The target is the flagellar protein FliJ from Bacillota.

Target sequence: MRKFRFPLEKVLTVRELRKLIAEEKLAAFLGEMYRIQKDLDDAMETAAGNREYLRRHLSGHLDLTKVQDALVFRAAIDRDITQVQDALARKTAEVRQAQQEVVARNQEMKALQRLKEKQLAGYRAMYWWEHSKQMDELGTMRFIRDEIRR

Starting minibinder: SDDDDERNPKGPAGSDRLHRRVVRRANSLGAGLRRLAALRAAGRTREAARLERELQRMAIALLLDLL

Modelled complex:
């Protein structure tokens, strides 16, 4: 009896590779997204510091020049926050697309894995049937099969 | 307009409106300070004092609105 051979083994290997490539792409985009998130957190912390500085200048004698300077700086911070938020939104969309690709590549691979498993199960059942048939001709194998099924 | 979408005031559109408002107010205060310096240089001290009080009121209102 021949050894089991899956006719689509090379196709399965390609689908496994495509899944790995998609997973590496997703990991790279996730890393970029986390870096952008850190930039946003840092910018928001800077904005909070500037807001506290402005609050302190509300409660005392107003130095109008220092207030004006702090407002110009806040405008720059708010612009930076807007730009980083836009970058985060774009990268989040790229992550979502990469996640969808991983799902698709995994589904393609799983479909072929299930086919291989089904064919292997059929091969094993035929192997046991042929072995069992040879032992039935010797008068012993049918008894052994019945004991295993119990 | 300074009236932002109430549903998402912190979203990209709301943040852009906030940024533009801060820039406009900073520019207004800056223009006022330049005008104040010109009045002082010209020796127009009563006008400078009135403008300074107005700028202080504007700065307080701006800070209360932003904080």
């Amino acid at each position: 009896m021949r050894k089991f051979r899956f006719p689509l083994e090379k196709v399965l290997t390609v689908r496994e590779l495509r899944k790995l490539i998609a997973e590496e792409k997703l990991a790279a985009f996730l890393g970029e997204m986390y870096r952008i998130q850190k930039d946003l957190d840092d910018a928001m912390e800077t904005a909070a510091g500037n807001r506290e500085y402005l609050r302190r200048h509300l409660s005392g004698h107003l130095d109008l020049t220092k207030v004006q300077d702090a407002l110009v700086f806040r405008a720059a911070i708010d612009r930076d926050i807007t730009q980083v938020q836009d970058a985060l939104a774009r990268k989040t969309a790229e992550v979502r697309q990469a996640q969808q690709e991983v799902v698709a590549r995994n589904q393609e691979m799983k479909a072929l894995q299930r086919l291989k498993e089904k064919q292997l199960a059929g091969y094993r059942a035929m192997y046991w049937w042929e072995h069992s048939k040879q032992m039935d001709e010797l008068g012993t194998m049918r008894f052994i099969r019945d004991e295993i099924r119990r | 307009s300074d009236d932002d979408d109430e549903r998402n005031p912190k979203g990209p559109a709301g943040s852009d409106r906030l940024h533009r408002r801060v820039v406009r107010r900073a520019n207004s205060l800056g223009a006022g300070l330049r005008r104040l310096a010109a009045l002082r240089a010209a020796g127009r001290t009563r006008e400078a004092a009135r403008l300074e009080r107005e700028l202080q009121r504007m700065a307080i209102a701006l800070l209360l609105d932003l904080l």

Every structure and binding outcome here is a computed prediction, and none has been measured.

The first step is Gly11Asn, at a binder loop glycine with no steady hold on FliJ. Does this variant show enhanced predicted affinity over the starting design?

Result: Yes, enhanced, and Gly11Asn is carried forward. The asparagine makes no lasting contact either, so the interface does not explain the gain. It may restrict a flexible loop.

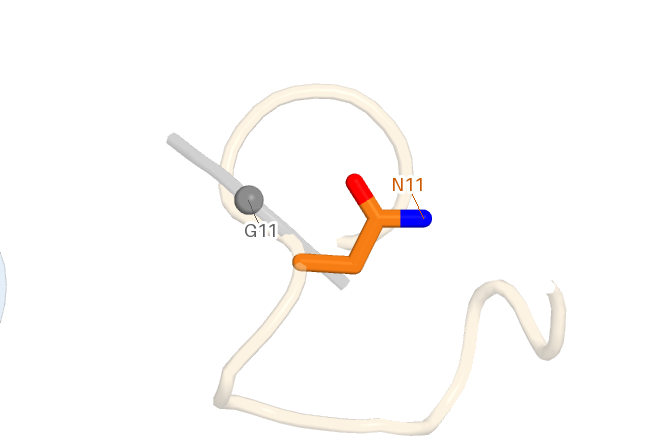
Gly11Asn, with the old residue in gray and the new in orange; target residues, blue in close-ups, are too distant to be drawn here. Here and below, any dashes link polar atoms that lie close in one sampled model; only those that persist from model to model count as bonds in the text.

His19, on the binder's second helix, rests against target Ala75, Asp78 and Arg79 and hydrogen-bonds to the backbone of Ala75. If we make His19Phe, do we lose predicted affinity?

Result: Yes, it falls sharply, and His19 stays. The variant cannot be placed reliably on FliJ. Phenylalanine cannot form histidine's hydrogen bond, which may matter in this design, but the cause is uncertain without a trustworthy structure.

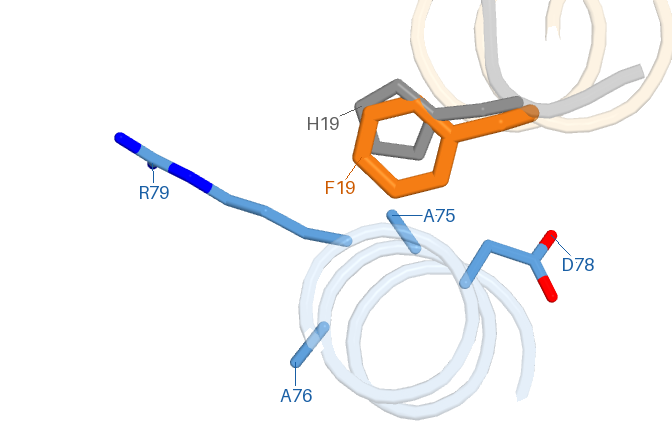
His19Phe, laid onto the earlier design's pose, beside target Ala75, Asp78 and Arg79.

On the binder's third helix, Leu63 sits in a hydrophobic patch made by target Leu54, Leu58 and Val67. Does Leu63Ile cost us anything in predicted binding?

Result: No, the modelled binding improves, and Leu63Ile is kept. Isoleucine meets the same residues. Elsewhere, binder Ala26 gains target Val72, while binder Leu55 and Gln56 lose contacts with target His61, Leu62 and Leu64. The different side-chain shape may seat the helices a little differently.

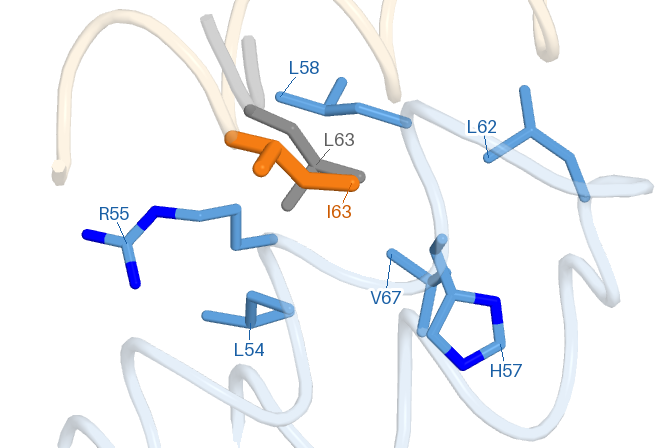
Leu63Ile among target Leu54, Leu58 and Val67.

Binder Leu33, on the second helix, lies against target Leu64 and Gln68. Does Leu33Phe weaken or strengthen the predicted association?

Result: It weakens it greatly, so Leu33 remains. No dependable bound structure emerges. One possibility is that a rigid aromatic ring fits this spot poorly.

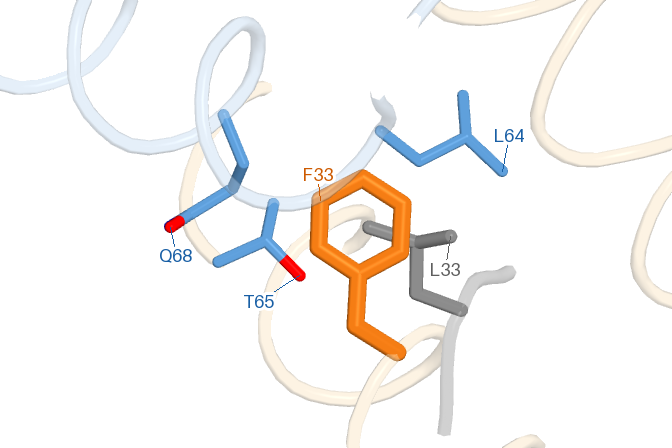
Leu33Phe beside target Leu64, Thr65 and Gln68.

Arg25, also on the binder's second helix, has no consistent partner on FliJ. Is Arg25Tyr tolerated without loss of predicted affinity?

Result: Yes, and computed affinity even improves, so the tyrosine is carried forward. It only grazes target Leu71, but binder Asn8 and Pro12 now reach target Gln85, and binder Leu18 meets target Asp78. The benefit may be largely indirect, coming from these contacts farther along the interface.

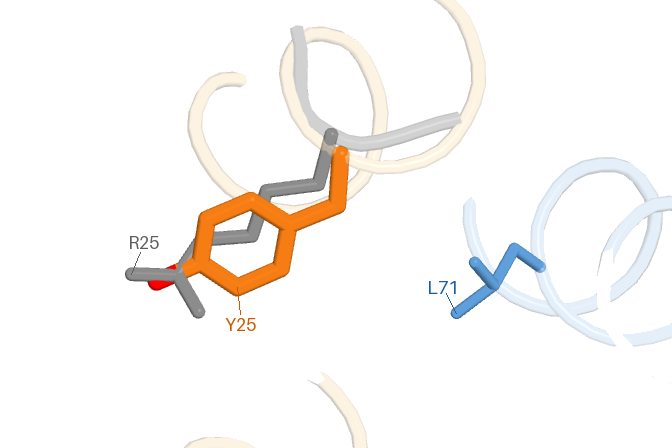
Arg25Tyr near target Leu71.

The next step is Arg7Phe + Val22Asn. Arg7, on the binder's first helix, sits near the like charge of target Arg51, while binder Val22 leans on target Arg74 and Ala75. How is this pair predicted to fare against the best design so far?

Result: It fares worse, and both mutations are dropped. Phe7 reaches target Met44, and Asn22 keeps target Ala75 and hydrogen-bonds to Asp78. However, position 22 loses target Arg74, and binder Leu18 loses target Asp78. A polar amide may be a poor substitute for valine's packing, though neither mutation is tested alone.

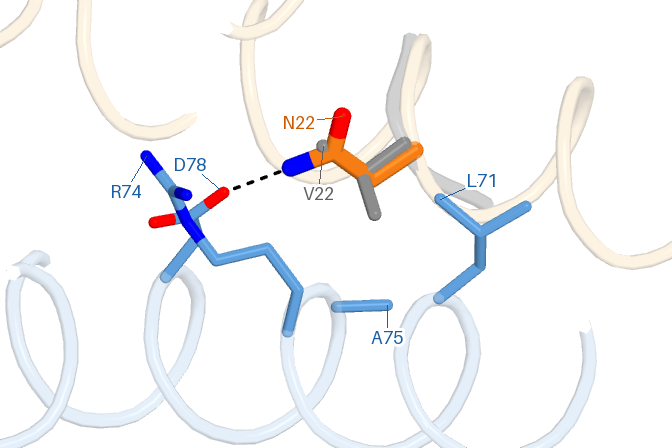
Val22Asn with target Leu71, Arg74, Ala75 and Asp78.

Glu52, on the binder's third helix, hydrogen-bonds to His61 in a target loop. Does the Glu52Tyr variant show enhanced predicted affinity over the best design so far?

Result: No, comparable, and Glu52 stays. Tyrosine trades the hydrogen bond for contact with target Leu64. Binder Ile60 gains target Leu58, while binder Leu55 and Gln56 lose contacts around the loop, so the changes plausibly cancel.

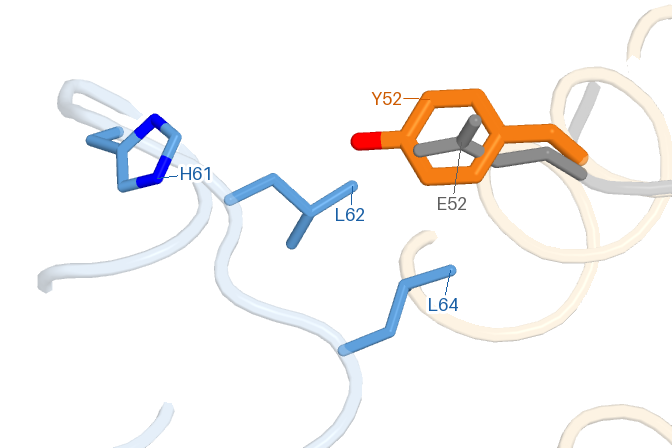
Glu52Tyr beside target His61, Leu62 and Leu64.

Binder Pro9, in a loop, hydrogen-bonds through its backbone to target Gln85, and binder Leu66 brushes target Arg51, Leu71 and Arg74. If we make Pro9Asn + Leu66Asp, do we lose predicted affinity?

Result: Yes, it falls, and the pair is set aside. Asp66 forms a salt bridge with target Arg74, but Asn9 has no steady contact, and binder Asn8 and Pro12 also let go of Gln85. Removing proline may loosen the loop, or a charge may be costly beside the target's leucines. This step cannot separate the two.

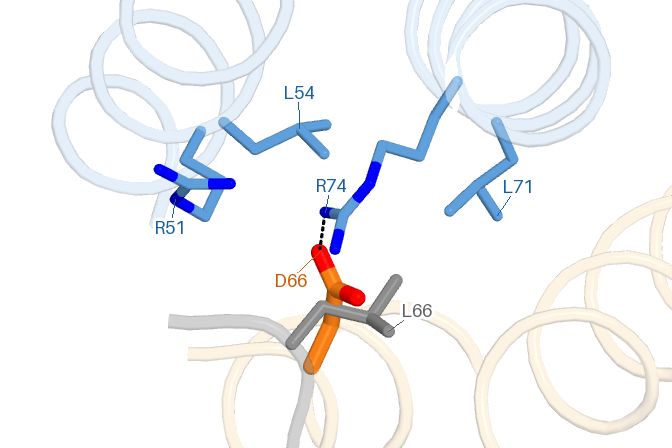
Leu66Asp with target Arg51, Leu54, Leu71 and Arg74.

With Ile63 and Tyr25 in place, binder His19 still touches target Ala75, Asp78 and Arg79 and bonds to the Ala75 backbone. Does His19Phe cost us any predicted binding in this setting?

Result: No cost; modelled binding holds, though the mutation is not adopted. The phenyl ring covers the same residues without the hydrogen bond. Its earlier failure therefore depends on the surrounding design, which may now be anchored well enough to absorb the change.

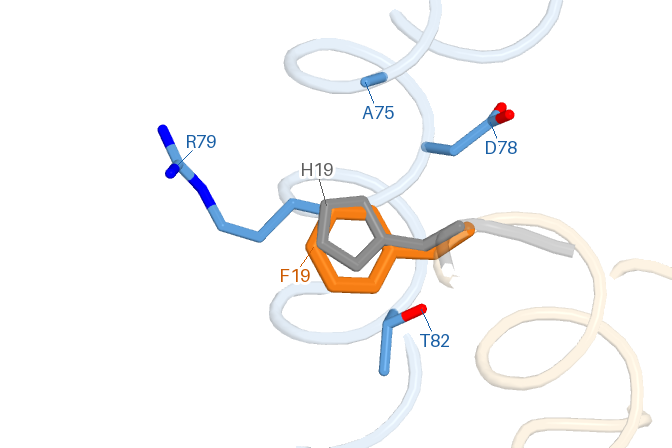
His19Phe with target Ala75, Asp78, Arg79 and Thr82.

Asp16, on the binder's second helix, only just reaches target Thr82, and Leu62, on its third, skims target Leu71. Does Asp16Arg + Leu62Ile weaken or strengthen the predicted association?

Result: It strengthens it, and both mutations are kept. Arg16 now rests on Thr82 and Ile62 on Leu71. Binder Pro9 gains target Met44 and binder Ile60 gains target Leu58, although binder Asn8 loses its bond to target Gln85. Arginine's reach and isoleucine's shape may each close a gap, but neither can be credited separately.

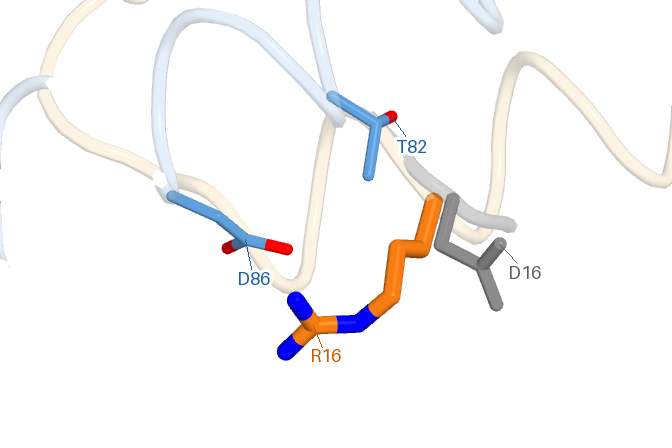
Asp16Arg near target Thr82 and Asp86.

Binder Arg7 lies against target Arg51 despite their shared charge, and binder Asn8 lightly touches target Met44 and Gln85. Is Arg7Lys + Asn8Asp tolerated without loss of predicted affinity?

Result: Yes, with computed affinity about unchanged, and the pair is not retained. Lys7 grazes Met44, Asp8 grazes Gln85, and binder Pro9 loses target Leu40. Any relief from charge repulsion may be offset by lost packing.

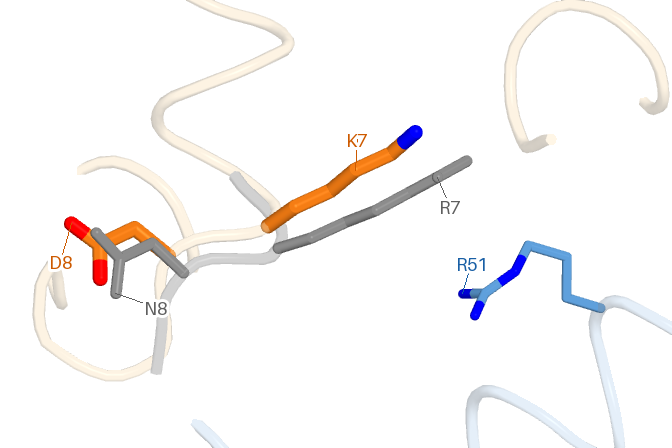
Arg7Lys + Asn8Asp near target Arg51.

Binder Ile63 nestles among target Leu54, Leu58 and Val67. How is Ile63Thr expected to fare compared with the best design so far?

Result: It fares about equally, and Ile63 stays. Threonine keeps both leucines but loses Val67, while binder Leu66 picks up target Leu54. Threonine and isoleucine both branch next to the backbone, unlike the original leucine, so shape may count for more here than hydrophobicity alone.

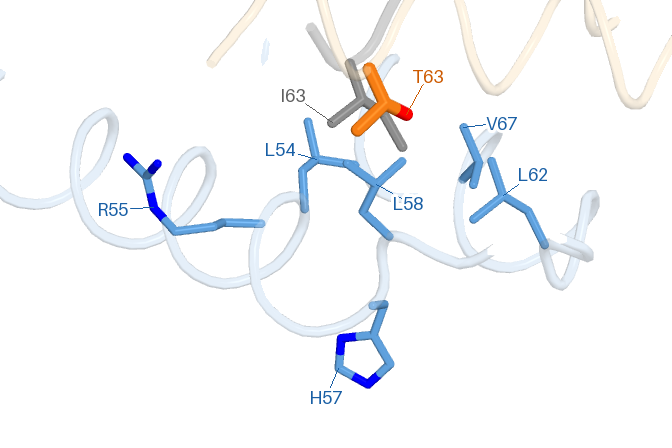
Ile63Thr among target Leu54, Leu58 and Val67.

In the binder that now includes Arg16 and Ile62, His19 keeps its hydrogen bond and its place against target Ala75, Asp78 and Arg79. Does His19Phe show enhanced predicted affinity here?

Result: No, comparable, so histidine remains. Phenylalanine again preserves the local packing, while binder Leu55 loses target Leu64 and binder Gln56 loses its bond to target His61. The hydrogen bond from position 19 appears dispensable in this design too.

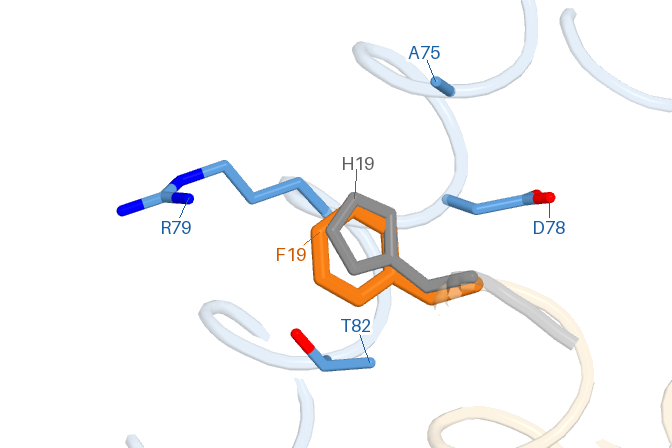
His19Phe beside target Ala75, Asp78, Arg79 and Thr82.

Binder Glu52 now makes only glancing contact with target His61 and Leu64. If we make Glu52Val, do we lose predicted affinity?

Result: No, it stays about level, and Glu52 is retained. Valine just brushes Leu64, and binder Gln56 loses its hydrogen bonds to target His61 and Leu62. Together with the tyrosine variant, this suggests that position 52 contributes little.

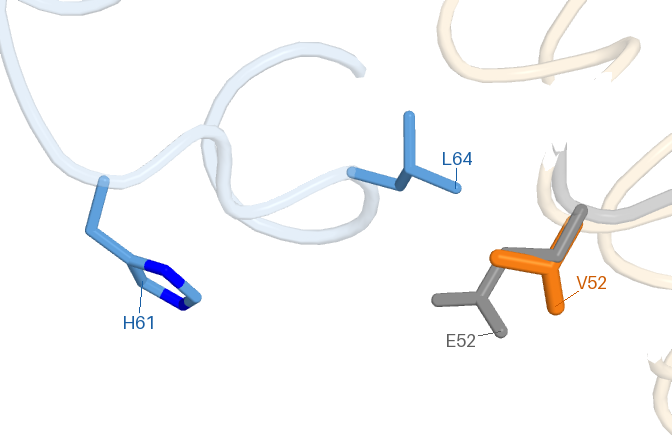
Glu52Val near target His61 and Leu64.

Ile60, on the binder's third helix, touches target Leu58 and Leu62. Does Ile60Leu cost us anything in predicted binding?

Result: No cost; modelled binding holds, and Ile60 stays. Leucine keeps target Leu58 but gives up target Leu62, and binder His19 and Gln56 shed some contact. A hydrophobic side chain against Leu58 may be enough.

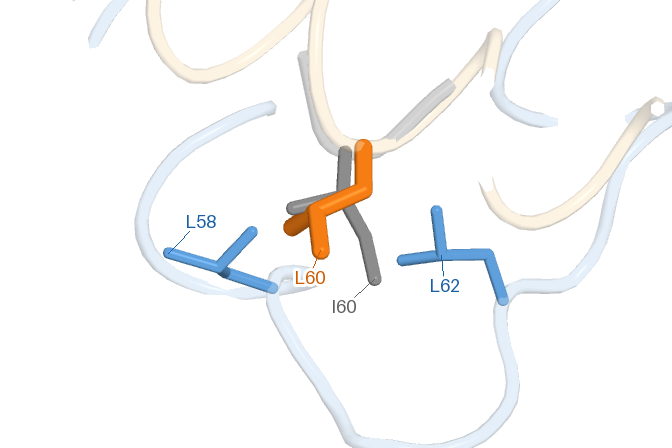
Ile60Leu beside target Leu58 and Leu62.

Binder Leu33 still rests on target Leu64 and Gln68. Does Leu33Arg weaken or strengthen the predicted association?

Result: It does neither, and Leu33 remains. Arginine keeps both contacts and adds a hydrogen bond to target Thr65, while binder Gln56 loses target Leu64. Its flexible stem may stand in for leucine in a way that a ring cannot, although phenylalanine was tried only in an earlier, possibly less forgiving design.

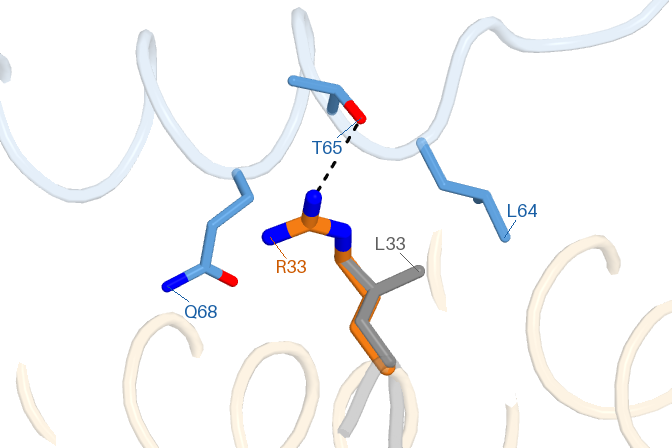
Leu33Arg with target Leu64, Thr65 and Gln68.

The best design overall carries Gly11Asn + Asp16Arg + Arg25Tyr + Leu62Ile + Leu63Ile. It is predicted to bind far better than the start, with a confidently modelled interface.

Final sequence: SDDDDERNPKNPAGSRRLHRRVVRYANSLGAGLRRLAALRAAGRTREAARLERELQRMAIAIILDLL

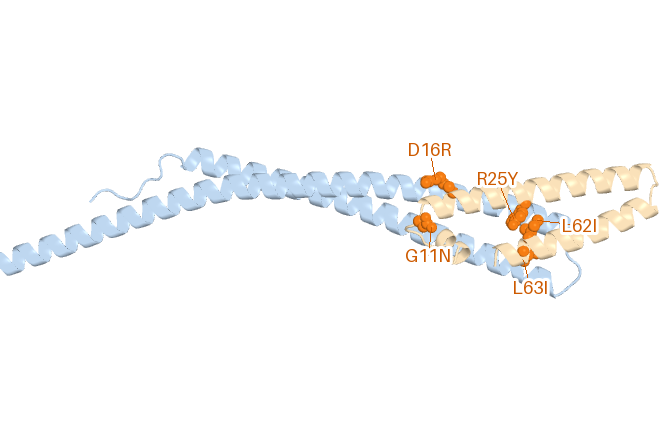
The final complex, with FliJ in pale blue, the binder in pale orange and the side chains that differ from the start as orange spheres.

The predictions favor a binder that lays two helices along FliJ, with mostly aliphatic side chains facing its hydrophobic surface. On the third helix, Ile60, Ile62 and Ile63 cover target Leu54, Leu58, Leu62, Val67 and Leu71. Position 63 appears to prefer branching next to the backbone, while 60 accepts leucine as well as isoleucine.

On the second helix, Val22, Ala26, Leu29 and Leu33 follow the target from Ala75 back to Leu64, with tyrosine favored over arginine at 25. A ring at binder position 19 covers target Ala75, Asp78 and Arg79, and histidine is the safer choice across designs. Farther along, binder Arg16 meets target Thr82, and binder Pro9, Pro12 and Ser15 hold target Gln85.

The predictions argue against phenylalanine at binder position 33, at least in the design tested, and against the pairs Arg7Phe + Val22Asn and Pro9Asn + Leu66Asp. Position 52 is permissive. Overall they favor preserving close packing, since the variants that offer a new hydrogen bond or salt bridge from position 22, 33 or 66 bring no computed gain.